# Changes to a nanobody designed against a Prevotellaceae MORN repeat protein

The target was a MORN repeat protein from Prevotellaceae, or possibly one domain of it.

Target sequence: MKKILSVLVLLLGFTTLQAQEKYMEHDADGKLRVSGFIDKKTKKQVGHWVTYGQNGLKTSEADYVNGEKDGRAYEYDSFGHVTLVETYRNGILDGLFLQYYDSESKNAQPKLYVRSFYRDGQKEGSEIVYEVNGAILHKRRYKAGLMMTDTSYVGNKVYYTSLRKVSDPDSPDGYRYKEVVESAPYGIASSAPTHYGNVAPRRTPRTNKPVKAALKRSAAPKKATPAKAEPTPKPTKKDKLQVGADGSIKLG

Starting nanobody, numbered sequentially along the chain: QVQLVESGGGSVQAGGSLRLSCAASGKGLKIWAMGWFRQAPGKEREGVAALDVRTGTTYYADSVKGRFTVSLDNAKNTVYLQMNSLKPEDTALYYCAAVGAPPGNPLSTLEYLYWGQGTQVTVSA

All structures and binding effects described here were computed, and none was observed in an experiment.

## Round 1: R54N

The likely effect of R54N was that binding became much weaker than for the starting design, which remained the baseline. In CDR2 of the binder, R54 had formed a salt bridge with E75 on a target strand. With asparagine, which is shorter and uncharged, no reliable binding pose emerged. The position may have needed arginine's reach or charge, although the result did not show that this particular salt bridge was essential.

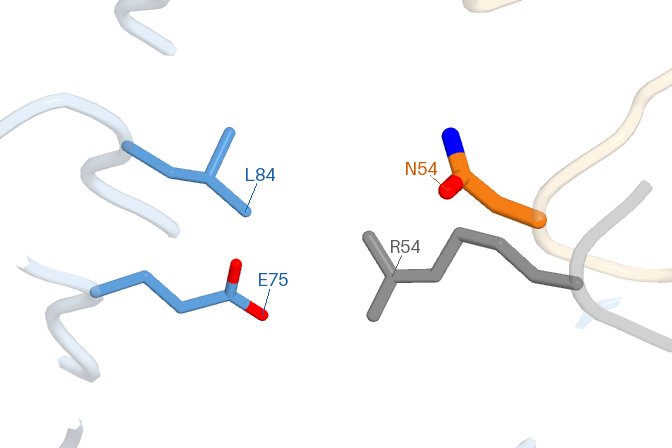
R54N beside target E75 and L84, with the old side chain in gray, the new one in orange and target residues in blue. In every panel, a dashed line is a polar contact in that particular model; the text counts only contacts that most of the models share.

## Round 2: P102N

In simulations of the complex, the P102N variant was predicted to bind more favorably than the baseline and replaced it. The CDR3 proline had rested against target F97 and made a backbone hydrogen bond to target K123. Asparagine kept only the hydrogen bond.

The pose shifted, and CDR1 engaged more closely: binder G28 added a hydrogen bond to target D102, while binder L29 packed against target Q99 and binder K30 made a backbone hydrogen bond to it. Binder R54 lost its salt bridge to target E75, and binder G100 its bond to Q99. Since asparagine gained no contact itself, the benefit probably came from this repositioning.

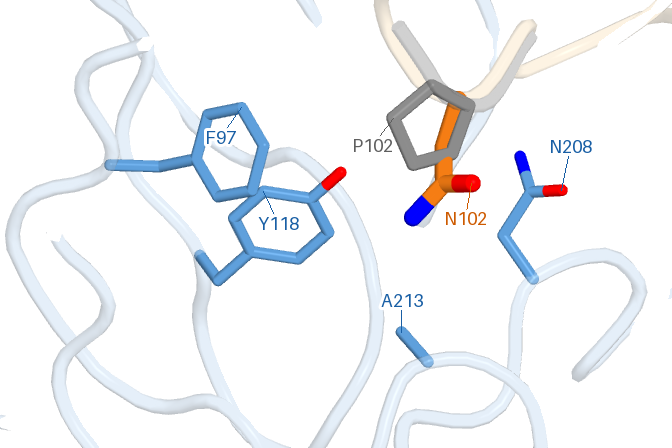
P102N with target F97, Y118, N208 and A213.

## Round 3: E111Y

E111Y, applied to this binder, yielded a much looser predicted complex and was discarded. The CDR3 glutamate had hydrogen-bonded to target Y142 and lain against M147. Tyrosine lost the hydrogen bond and instead touched target H138, R140, M147 and D150.

Binder G100 and A101 gained contacts as the pose moved, but binder L29 and K30 lost their hold on target Q99, and binder W32 left target L84. The bulky ring apparently bought local packing at the expense of both a polar interaction and the fit of CDR1.

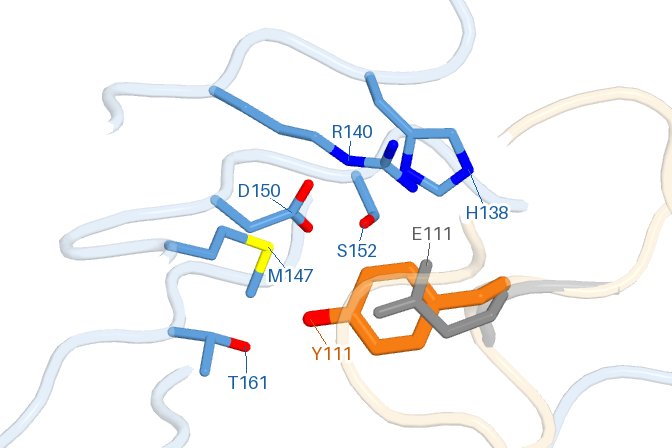
E111Y with target H138, R140, M147 and D150, the old binder superimposed on the new pose.

## Round 4: T109V + L113M

With T109V + L113M, predicted binding came out weaker than for the baseline, and neither change was kept. In CDR3, T109 had only grazed target Y196, and valine found no stable partner. Methionine preserved the leucine's packing against target Y113 and also reached L137.

The shifted pose restored the bonds from binder R54 to target E75 and from binder G100 to target Q99, and brought binder L110 against target E179. However, it undid the CDR1 contacts gained in round 2. That loss may explain the decline, which could not be assigned to either change alone.

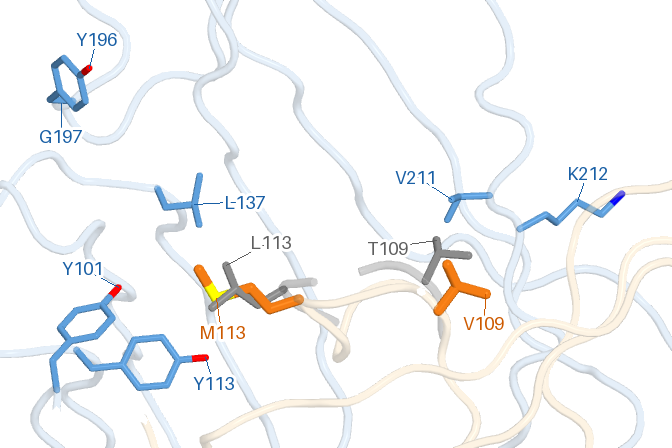
T109V + L113M with nearby target residues, including Y113, L137 and Y196.

## Round 5: G100Y

The computed verdict on G100Y was strongly detrimental, so the baseline stood. This CDR3 glycine had lightly touched target Q99 and Y113, and the tyrosine variant could not be placed on the target with confidence. Glycine lets a backbone approach a surface closely and adopt angles unfavorable to other residues. A large ring probably removed one or both advantages.

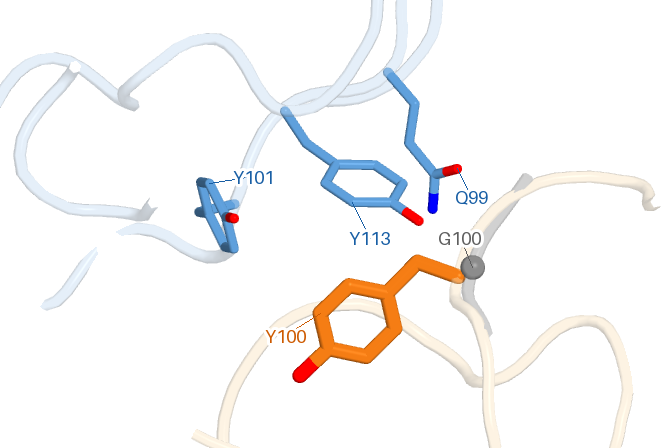
G100Y with target Q99, Y101 and Y113, the variant superimposed on the earlier design's pose.

## Round 6: G28E

The likely effect of G28E was a large loss of binding, and it was not retained. Binder G28, in CDR1, had made hydrogen bonds to target D102, including one between the two backbones. Glutamate lost them and merely brushed target Y101 and V132. Binder L29 and K30 also came away from target Q99, and K30 lost its salt bridge with target E75. A side chain here probably disturbed the loop's close fit, perhaps aggravated by repulsion from the acidic D102.

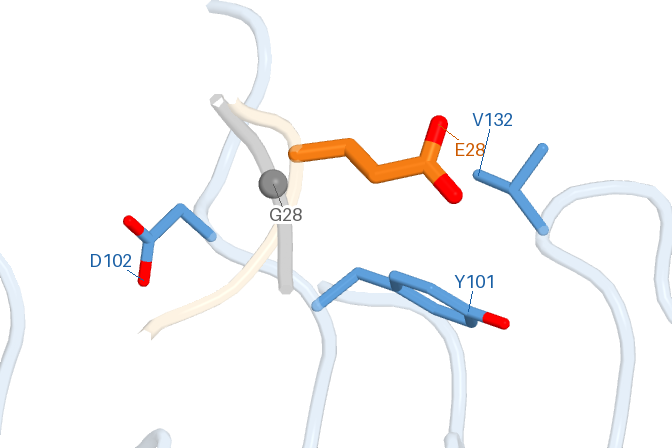
G28E with target Y101, D102 and V132.

## Round 7: S108I

In simulations, the S108I variant was predicted to bind about as favorably as the baseline, which was left unchanged. Serine and isoleucine at this CDR3 position both made only glancing contact with target E179, suggesting a peripheral site with little hydrophobic surface to bury. A shift in pose brought binder R45 against target T204 and restored the salt bridge from binder R54 to target E75, without evident net benefit.

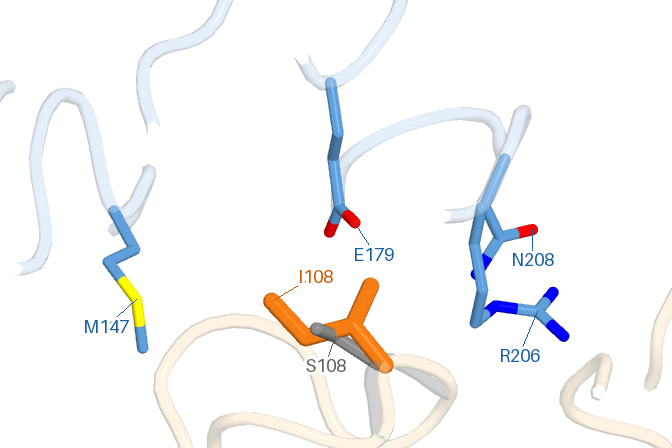
S108I with target M147, E179, R206 and N208, the old binder superimposed on the new pose.

## Round 8: W32T + L113Y

W32T + L113Y yielded a binder predicted to be far looser, and the pair was dropped. In CDR1, W32 had covered target L84 and F97, whereas the small, polar threonine scarcely reached target Q99. In CDR3, tyrosine packed against target L137 in place of the leucine's partner, target Y113. The binder adopted a different pose altogether. Uncovering the hydrophobic patch was a plausible cause, but the two changes were not separated.

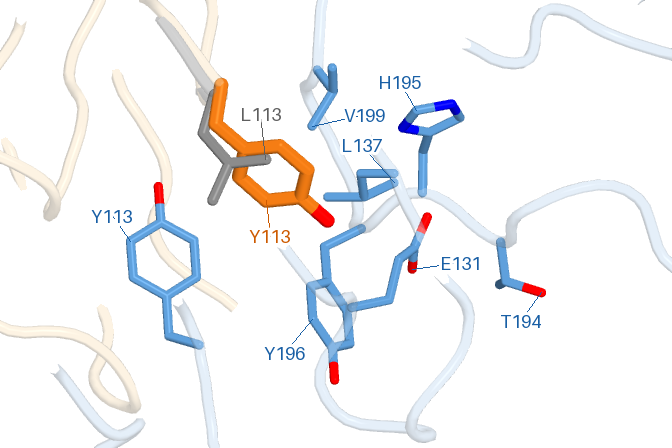
L113Y with target residues including Y113, E131 and L137, the old binder superimposed on the new pose.

## Round 9: A101M + L113D

With A101M + L113D, computed binding came out much weaker, and the baseline was kept. Within CDR3, A101 had made a backbone hydrogen bond to target Q99, and L113 had leaned on target Y113. The variant gave no dependable pose. Methionine may have crowded the loop, while aspartate put a charge where a nonpolar side chain had met an aromatic ring. Either could have been responsible.

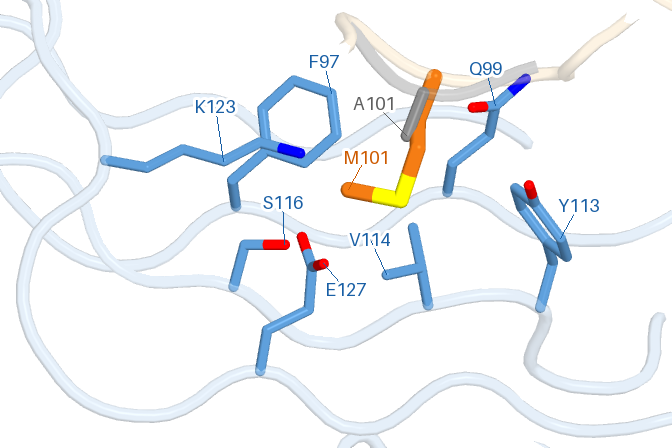
A101M with target residues including F97, Q99, Y113 and V114, the variant superimposed on the earlier design's pose.

## Round 10: G100F + N105F

The modelled verdict on G100F + N105F was strongly unfavorable, and neither was carried forward. Binder G100 had sat lightly against target Q99 and Y113, while N105, also in CDR3, had no persistent contact. Again no convincing pose was found. The resemblance to round 5 pointed to the ring at position 100, leaving the effect of N105F unknown.

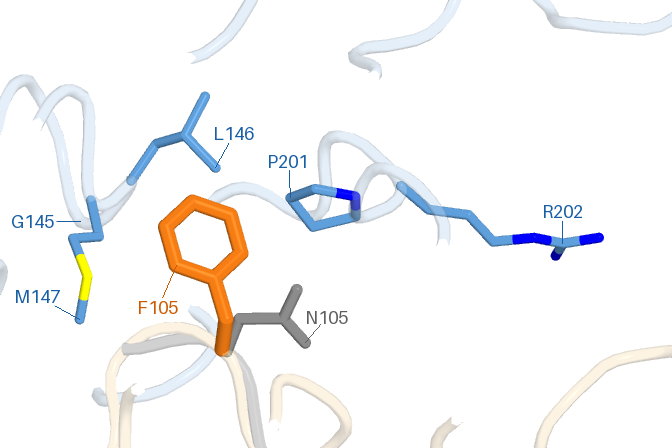
N105F with target G145, L146, M147, P201 and R202, the variant superimposed on the earlier design's pose.

## Round 11: G28S

The likely effect of G28S was that binding weakened greatly, so glycine stayed. Serine preserved the backbone-to-backbone bond with target D102 but lost the additional hydrogen bond. Binder L29 and A101 parted from target Q99, although binder G100 regained its bond there and binder R54 its salt bridge to target E75. Because a small, neutral residue also fared badly, charge alone could not account for round 6. The position more probably needed glycine's flexibility or lack of a side chain.

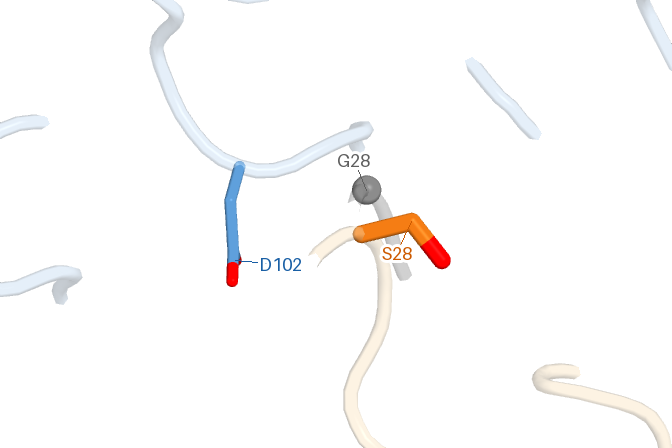
G28S beside target D102.

## Round 12: A101I

In simulations, the A101I variant was predicted to bind far less favorably than the baseline and was set aside. Isoleucine exchanged the alanine's backbone hydrogen bond to target Q99 for packing against target Y113 and V114, in a different overall pose. The branched side chain probably did not fit the original arrangement. This was consistent with crowding by methionine in round 9.

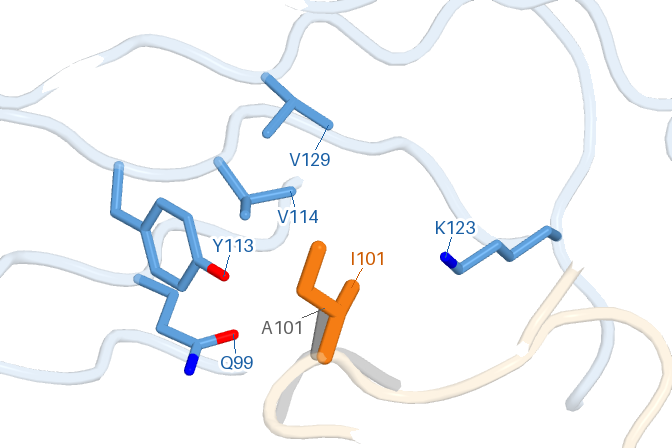
A101I with target Q99, Y113, V114, K123 and V129, the old binder superimposed on the new pose.

## Round 13: W32F + N102S

W32F + N102S yielded a tighter predicted binder, which became the baseline. Phenylalanine kept the tryptophan's contact with target L84 and touched Q99 instead of F97. Serine, like asparagine, made a backbone hydrogen bond to target K123. The pose shifted, costing binder G28 its additional bond to target D102. A smaller aromatic ring may have seated more easily, but the contacts did not clearly explain the gain, and this round alone could not apportion it.

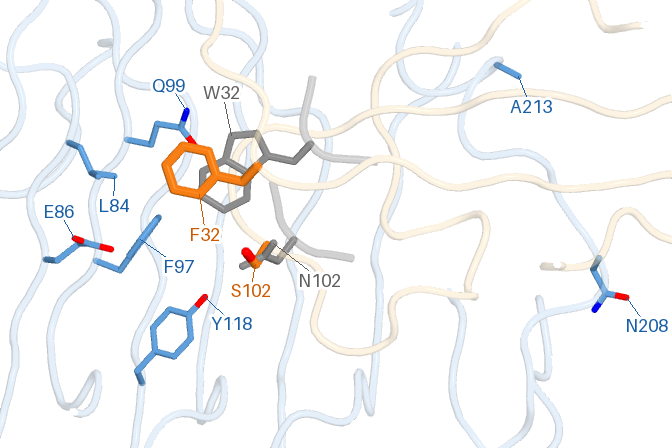
W32F + N102S with target residues including L84, F97, Q99 and Y118.

## Round 14: S102P

With S102P, predicted binding came out stronger than for the baseline, and the change was adopted. Serine's backbone bond to target K123 gave way to one with Y118, and the proline ring nestled against target L93, F97 and Y118. Binder F32 now reached target F97, binder R54 hydrogen-bonded to target Y88, and binder G100 replaced A101 in bonding to target Q99.

Proline had been bettered by asparagine in round 2, when position 32 held tryptophan. Its value therefore seemed to depend on that residue, with the smaller phenylalanine perhaps letting both rings settle around target F97.

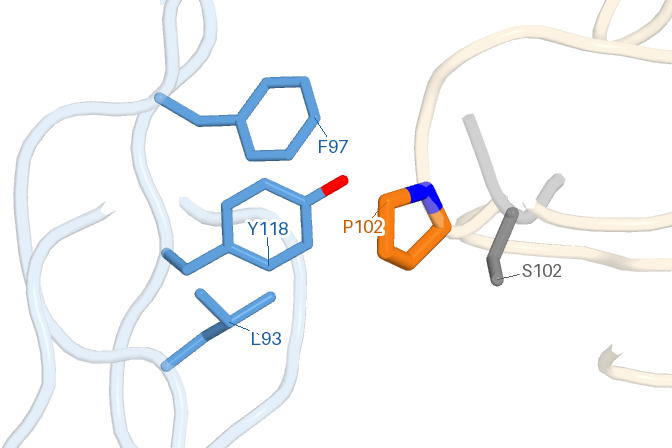
S102P with target L93, F97 and Y118.

## The resulting design and the target's preferences

The best design overall came from round 14: QVQLVESGGGSVQAGGSLRLSCAASGKGLKIFAMGWFRQAPGKEREGVAALDVRTGTTYYADSVKGRFTVSLDNAKNTVYLQMNSLKPEDTALYYCAAVGAPPGNPLSTLEYLYWGQGTQVTVSA

Its interface was modelled with confidence, and it was predicted to bind far better than the starting nanobody. Because position 102 had returned to proline, W32F alone accounted for the difference.

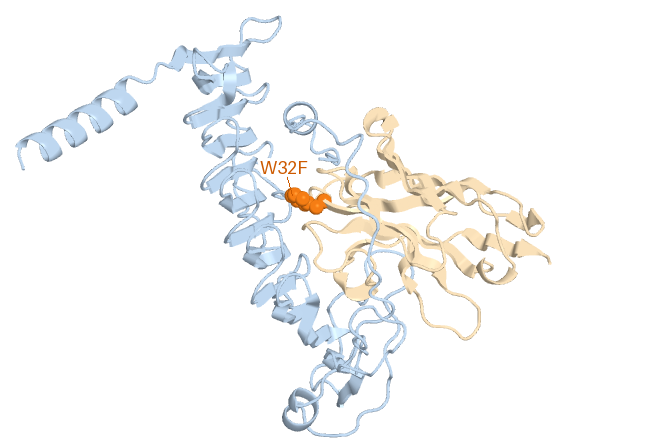
The final complex, with the target in pale blue, the binder in pale orange and the side chain that differs from the start as orange spheres.

The predictions favored a compact hydrophobic center, with binder F32 on target L84 and F97, and binder P102 against target L93, F97 and Y118. Beside it, they favored minimal side chains: glycine at binder 28 for backbone pairing with target D102, glycine at 100 next to target Q99 and Y113, and alanine at 101 against target F97. Binder L29 and L113 both covered target Y113, and binder L110 lay on target M147, although none of these leucines was varied alone.

Around this center, the modelled interface used charged side chains. Binder K30 paired with target E75, binder R54 with target E86 and Y88, and binder E111 with target K123 and Y142. The predictions argued against enlarging binder positions 28, 100 or 101, and against asparagine at 54 or tyrosine at 111. Less certainly, they disfavored a small polar residue at 32 or a charge at 113. Added packing was not favored when it displaced the loops from their close fit against the target.